Designing a nanobody against Enterococcus casseliflavus BamE

Target, the outer membrane protein assembly factor BamE: MPRRWNRTVTKDLLHQLQEGMSCDQVLEIMGGLPSWRLAILGVESNAWINQEGEAIIVTLSNRTVTGVTWHDQFSETEVK

Starting nanobody, numbered sequentially along its chain: QVQLQESGGGLVQAGGSLRLSCTVSGRTSSVIFLGWFRQAAGKGREFVAAMFWPLGITYHTDSVKGRFTISKDSAKNTMYLQMNSLKPEDTAVYYCAHERGPYGDVDDLDDFNWGQGTQVTVSS

Here is the predicted structure of the unmutated complex.
Amino acid sequence: MPRRWNRTVTKDLLHQLQEGMSCDQVLEIMGGLPSWRLAILGVESNAWINQEGEAIIVTLSNRTVTGVTWHDQFSETEVK
Amino acid sequence: QVQLQESGGGLVQAGGSLRLSCTVSGRTSSVIFLGWFRQAAGKGREFVAAMFWPLGITYHTDSVKGRFTISKDSAKNTMYLQMNSLKPEDTAVYYCAHERGPYGDVDDLDDFNWGQGTQVTVSS
Repeated sequence: MPRRWNRTVTKDLLHQLQEGMSCDQVLEIMGGLPSWRLAILGVESNAWINQEGEAIIVTLSNRTVTGVTWHDQFSETEVK
Repeated sequence: QVQLQESGGGLVQAGGSLRLSCTVSGRTSSVIFLGWFRQAAGKGREFVAAMFWPLGITYHTDSVKGRFTISKDSAKNTMYLQMNSLKPEDTAVYYCAHERGPYGDVDDLDDFNWGQGTQVTVSS
């Protein structure tokens, strides 16, 4: 079952996410599981990606949000 | 349906440098994580460095920090590992890997699909 696409990835959702939130709070806001998740040395990167290539990336350490970023094809230039 | 091909391994003296390449083919748009692992003779395969491909965010294990640099050439669908100041303990087969499914952990080798590996040998 492909889980790479989330239907509702918007700037409105991005603005509801804050550092310090728990994993459960993030899942409640995002309305479901991320398209992609990878744990690297105790840091968890989670990406909700829609079919338009827009994404919210949430980084957690100790199950607590430490970073939230927006990504799309246009924003790749801004993130350099 | 993603294929990985490593190249660039070889024999080098301690203190030397090598650059490894991992070329990605097939469904390349589906790759989000691409990383390097290594396996020394008689040991388990361990995480070395990785890139969150869409944003170019990089990660390195402590033992290679400051010596190894990961980079990409998106036009060639190729990730590079520049290895400087090589030590005999860096001797291993180096593998390129991408996530098998949407969820993974670099300490869980079953979460990844692998290339065939390229041997790096560092003599003292």

Nothing was measured in a laboratory: every structure and outcome below was a computational prediction.

Step 1. The nanobody received F33Y and G101N, written F33→Y + G101→N. In CDR1, F33 had rested against target W36, L38 and I40, while G101 in CDR3 had grazed W36. The pair was predicted to destabilize the complex, and the starting design remained the current lead. The variant could not be placed reliably on the target. A hydroxyl may have suited that hydrophobic patch poorly, but the effects of the changes could not be separated.

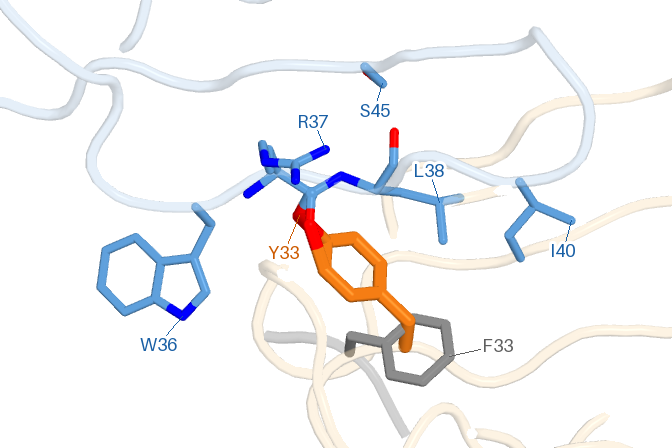
F33→Y near target W36, L38 and I40, with the old side chain gray, the new one orange and target residues blue. These views use one predicted model apiece and draw its polar contacts as dashes; the text counts only contacts that most of the models share.

Step 2. I32→L + G104→Y altered a CDR1 residue that touched target W36 and a CDR3 glycine that formed backbone hydrogen bonds with target R37 and A39. This variant underperformed in silico and was dropped. Its binding mode was uncertain. A large ring may have disturbed the backbone pairing, although the reshaped side chain at 32 could also have contributed.

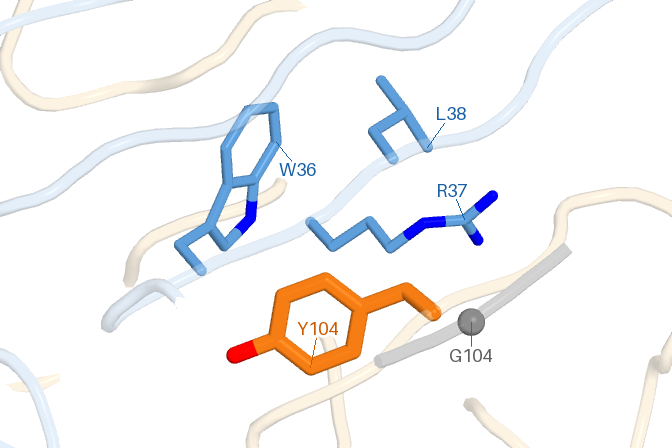
G104→Y beside target W36, R37 and L38.

Step 3. P102→L replaced a CDR3 proline whose backbone was hydrogen-bonded to that of target R37. Predicted affinity was essentially unchanged, so the current lead stood. Leucine reached target R3, R4 and W36, but the bond to R37 disappeared. Nanobody Y103 also lost its hydrogen bond to P34 and its contact with W36, and nanobody F112 left L38. The gains and losses apparently balanced.

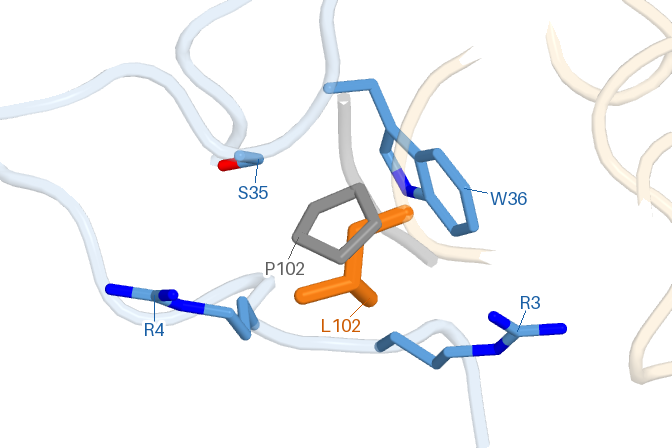
P102→L with target R3, R4, S35 and W36.

Step 4. P102→F + G104→E changed two CDR3 residues that paired with the target backbone, the proline at R37 and the glycine at R37 and A39. Predicted affinity decreased, and neither change was kept. No dependable arrangement of the complex emerged. Either the bulky ring or a charge near hydrophobic target L38 could have been responsible.

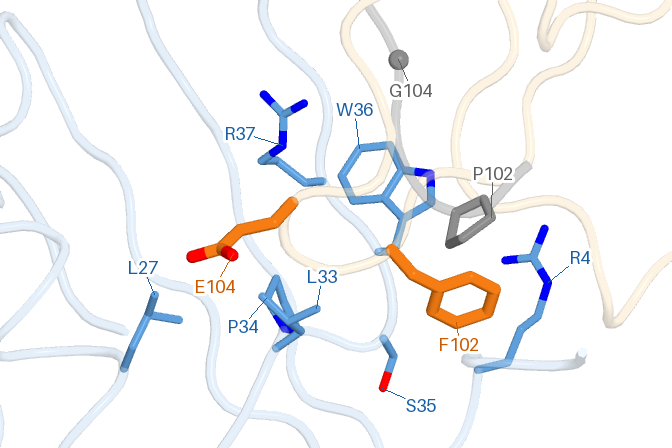
P102→F + G104→E, laid onto the earlier design's pose, near target R4, P34, W36 and R37.

Step 5. Y103→V removed a CDR3 tyrosine that lay against target P34, W36 and R37 and hydrogen-bonded to the backbone of P34. The variant performed about as well as the current lead in silico and was not adopted. Valine retained only the contact with R37, which suggested that the tyrosine's other interactions contributed little in this design.

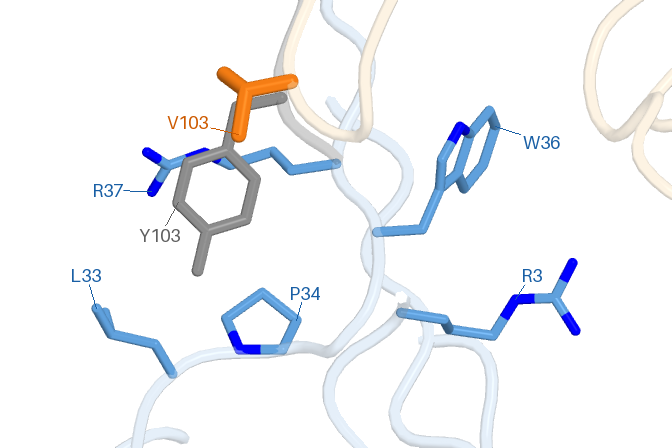
Y103→V near target P34, W36 and R37.

Step 6. In S30→N + D105→V, the CDR1 serine had only brushed target R4, and the CDR3 aspartate had contacted target A39. Together the changes were predicted to destabilize the complex and were discarded. The model gave no trustworthy placement. Losing a negative charge near target R37 was one possible cause, though neither change was tested alone.

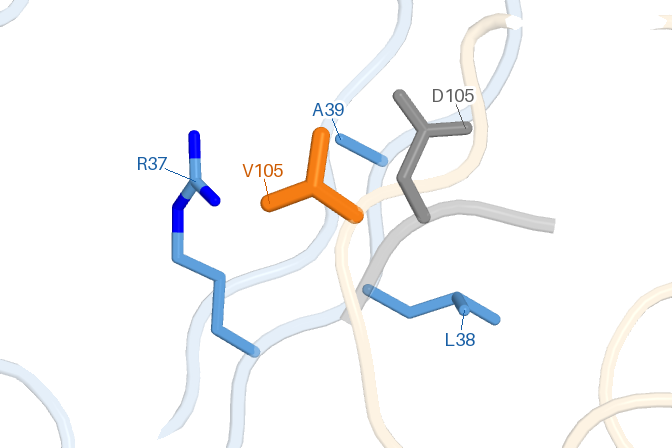
D105→V beside target R37, L38 and A39.

Step 7. G104→W + D105→Q replaced adjacent CDR3 residues: the glycine bonded to the backbone of target R37 and A39, and the aspartate lying against A39. The current lead stayed, as the variant underperformed in silico. Its position on the target was unresolved. The large indole, the lost charge or both may have unsettled the loop.

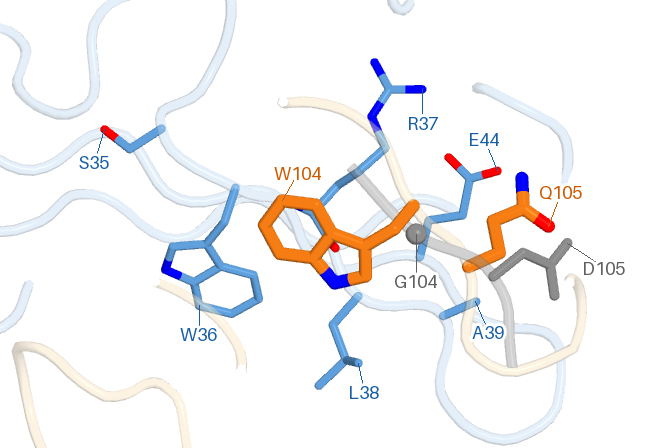
G104→W + D105→Q near target W36, R37, L38 and A39.

Step 8. F33→N exchanged the CDR1 ring that touched target W36, L38 and I40 for a small amide. Predicted affinity decreased, and phenylalanine was retained. Although the variant had no reliable structure in complex, this single change suggested that the nonpolar patch was better matched by a hydrophobic ring than by a short polar side chain.

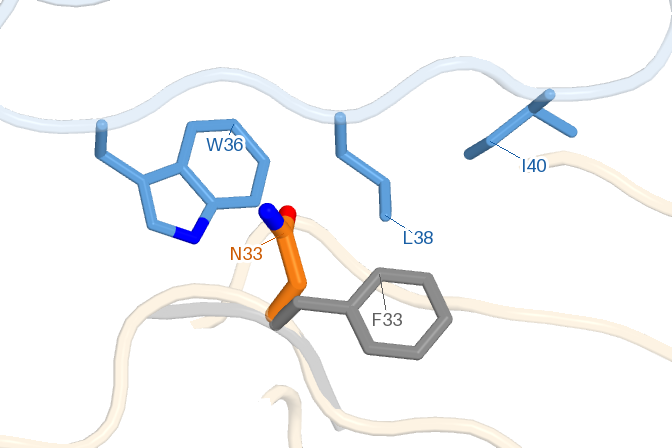
F33→N, laid onto the earlier design's pose, with target W36, L38 and I40.

Step 9. G104→R placed arginine at the CDR3 position that paired with the backbone of target R37 and A39. The change was predicted to destabilize the complex and was rejected. No convincing binding mode was found. A long, positive side chain was plausibly a poor neighbor for both the positive R37 and the nonpolar L38 of the target.

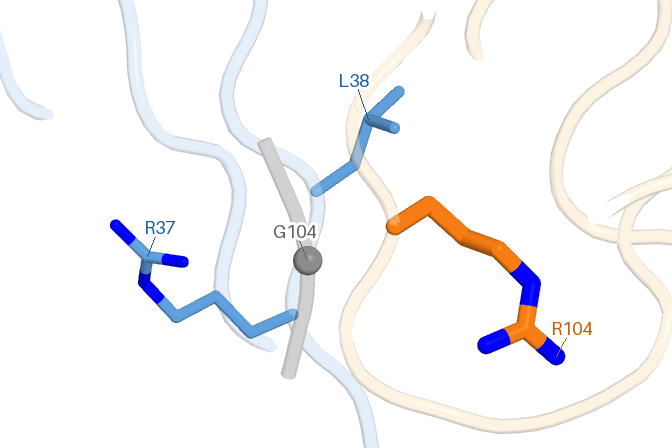
G104→R beside target R37 and L38.

Step 10. I32→L + F112→V altered the CDR1 contact with target W36 and a CDR3 ring that leaned on target L38. The variant underperformed in silico and was set aside, with its docking left uncertain. Both changes reshaped hydrophobic contacts, and since I32→L was never tried alone, the loss could not be assigned to either.

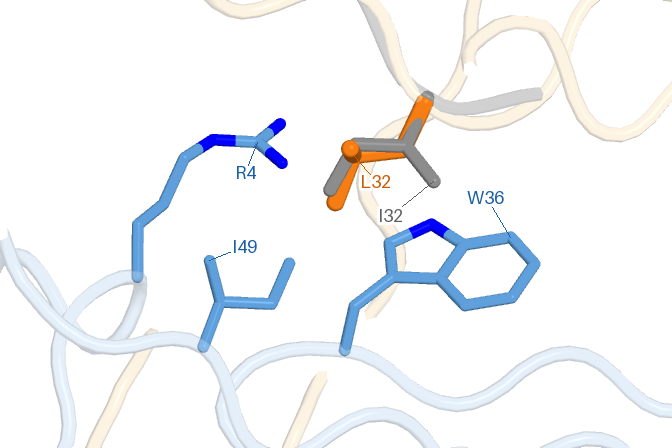
I32→L, laid onto the earlier design's pose, near target R4, W36 and I49.

Step 11. S30→R + G104→I replaced the CDR1 serine at the fringe of target R4 and the CDR3 glycine bonded to target R37 and A39. Predicted affinity increased greatly, and this variant became the current lead. The nanobody settled into a different position, with R30 forming a salt bridge to target E76. Its I104 kept the backbone hydrogen bonds and added contact with L38. Nanobody I32, W53 and P54 now met target E76, T77 and F74, respectively, while nanobody F112 left L38. Isoleucine's branched, nonpolar side chain favors strand geometry and probably suited the site, but the gain belonged to the pair of changes.

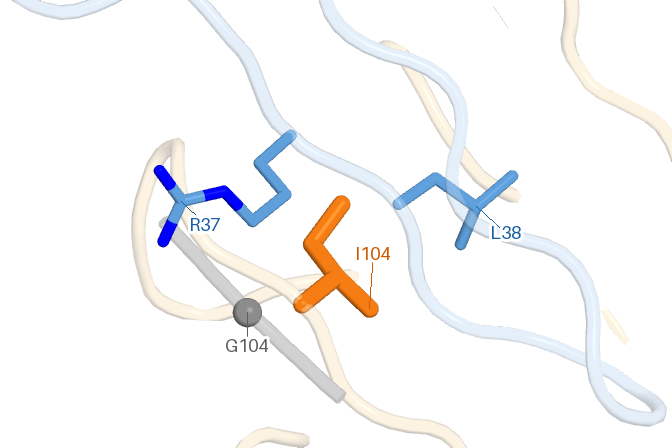
G104→I beside target R37 and L38.

Step 12. I104→Y substituted a ring for the CDR3 isoleucine that touched target L38 and paired with the backbone of R37 and A39. This was predicted to destabilize the complex severely, so isoleucine stayed. Tyrosine made the same contacts, which therefore did not explain the loss. A compact aliphatic side chain may simply have fitted better than a broad aromatic one.

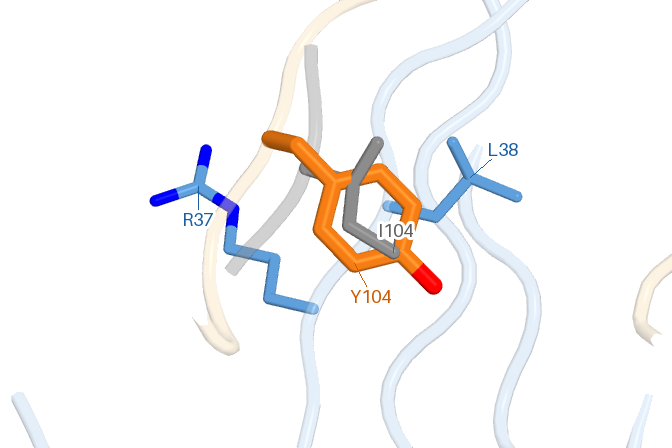
I104→Y next to target R37 and L38.

Step 13. L55→R changed a CDR2 leucine that, in the current lead, lay against target H71. The variant outperformed that design in silico and replaced it. The nanobody moved again, and R55 rested on target T77 and hydrogen-bonded to the backbone of V79. Nanobody P54 traded F74 for T77, and D105 gained a salt bridge to target R37, while nanobody F33 and W53 lost touch with L38 and T77, respectively. Arginine's reach and hydrogen-bond donors probably suited the exposed backbone near the target's C terminus, as leucine's side chain could not.

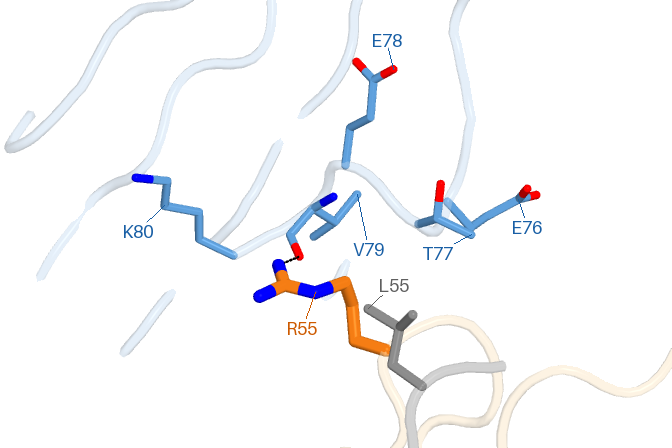
L55→R with target E76, T77, V79 and K80, the earlier binder laid onto the variant's pose.

Step 14. E99→N altered a CDR3 glutamate that had formed a salt bridge with target R4 in the starting design but no longer made a consistent contact. Predicted affinity decreased, and the change was not kept. Asparagine also stayed clear of the target, while nanobody F52 lost its contact with L38. The effect was probably indirect, perhaps through the shape of the loop.

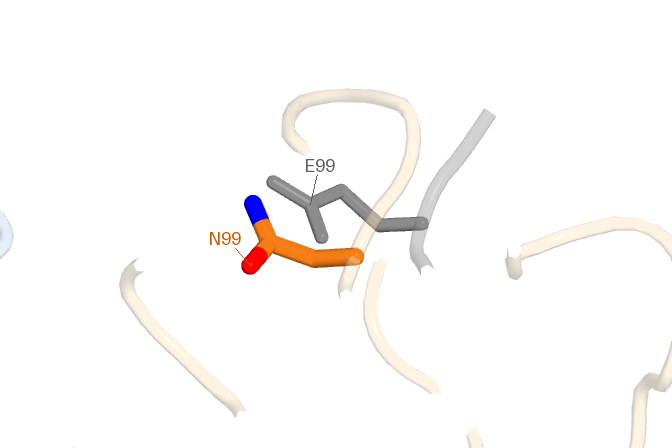
E99→N, with no target residue close enough to be drawn.

Step 15. G56→D + I57→R changed two CDR2 residues, neither of which had persistently touched the target. The pair was predicted to stabilize the complex and was carried forward into the current lead. R57 hydrogen-bonded to the backbone of target K80, whereas D56 remained out of contact. Extending the polar attachment to the target's last residue was a likely explanation, although a contribution from D56 could not be excluded.

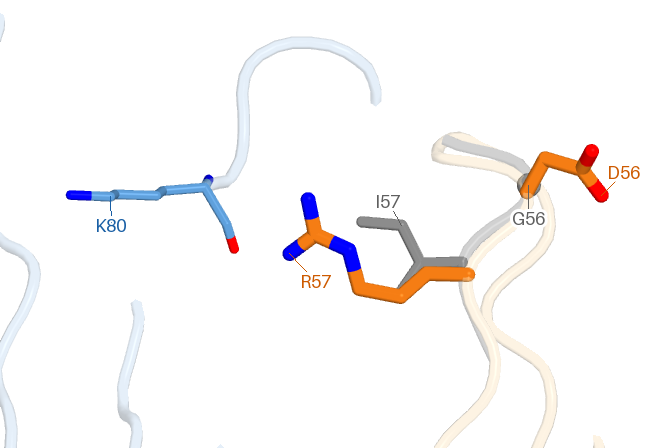
G56→D + I57→R near target K80.

Step 16. I32→W enlarged the CDR1 residue that now sat against target E76. The variant underperformed badly in silico and was abandoned. Tryptophan contacted target W36 instead, while nanobody F52 lost W36 and nanobody P54 lost E76. The indole seemed to win its own contact by displacing those of CDR2.

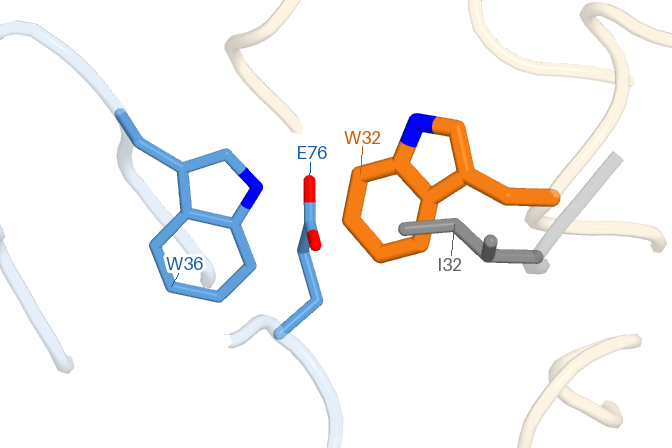
I32→W with target W36 and E76.

Step 17. P102→G removed the CDR3 proline ring, which touched target P2 and W36 while its backbone bonded to R37. Predicted affinity decreased, so proline remained. Glycine kept the bond to R37 and added another to the backbone of target M1, but the nonpolar contacts vanished. Since leucine had been tolerated in an earlier design, lost hydrophobic surface was a plausible cause, perhaps compounded by glycine's flexibility.

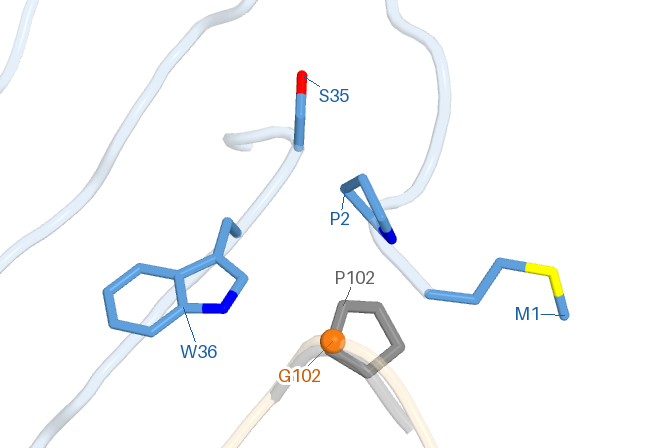
P102→G near target M1, P2 and W36.

Step 18. P54→R + Y103→K replaced the CDR2 proline lying on target E76 and T77 and the CDR3 tyrosine that contacted P34, W36 and R37 and bonded to the P34 backbone. These changes were predicted to destabilize the complex and were dropped. R54 found no lasting partner, K103 only skimmed R37, and nanobody D105 lost its salt bridge. Nanobody F33 slid from I40 to L38, and new contacts from Y59 to the target's K80 backbone and from I104 to W36 did not compensate. Lost packing at 54 or a positive charge beside R37 could each have been to blame.

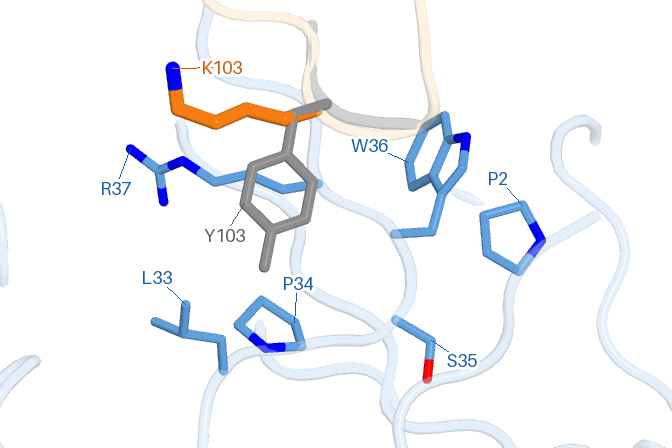
Y103→K near target P34, W36 and R37.

The best design overall came from step 15. It carried S30→R + L55→R + G56→D + I57→R + G104→I and far outperformed the starting nanobody in silico, with a confidently predicted interface.

Final sequence: QVQLQESGGGLVQAGGSLRLSCTVSGRTSRVIFLGWFRQAAGKGREFVAAMFWPRDRTYHTDSVKGRFTISKDSAKNTMYLQMNSLKPEDTAVYYCAHERGPYIDVDDLDDFNWGQGTQVTVSS

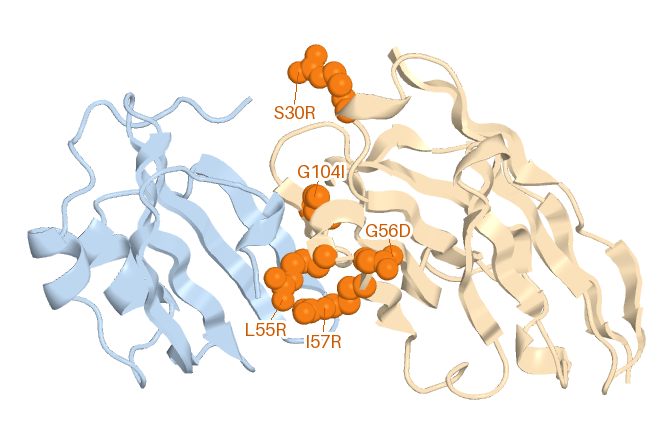
The whole final complex, with the target pale blue, the nanobody pale orange and side chains that differ from the start as orange spheres.

The predictions favored a binder that paired CDR3 with the target's strand, through backbone hydrogen bonds from positions 102, 104 and 106 to R37 and A39. Along that loop, they favored a nonpolar side chain at 102, and isoleucine at 104 against target L38. D105 supplied a negative partner for target R37, while position 103 accepted either tyrosine or valine in the starting design. The target's hydrophobic W36, L38, I40 and L41 were covered chiefly by aromatic residues at nanobody 33, 47, 52 and 59, together with V106.

At the target's C-terminal end, the predictions favored compact I32 and P54 against E76 and T77, and arginines at 55 and 57 to reach the backbone of T77, V79 and K80. R30 arrived with the large gain at step 11, but its salt bridge was not among the final contacts. Modelled binding suffered with tyrosine or arginine at 104, tryptophan at 32, asparagine at 33 and glycine at 102. It also suffered with asparagine at 99, a position that by then lay outside the interface.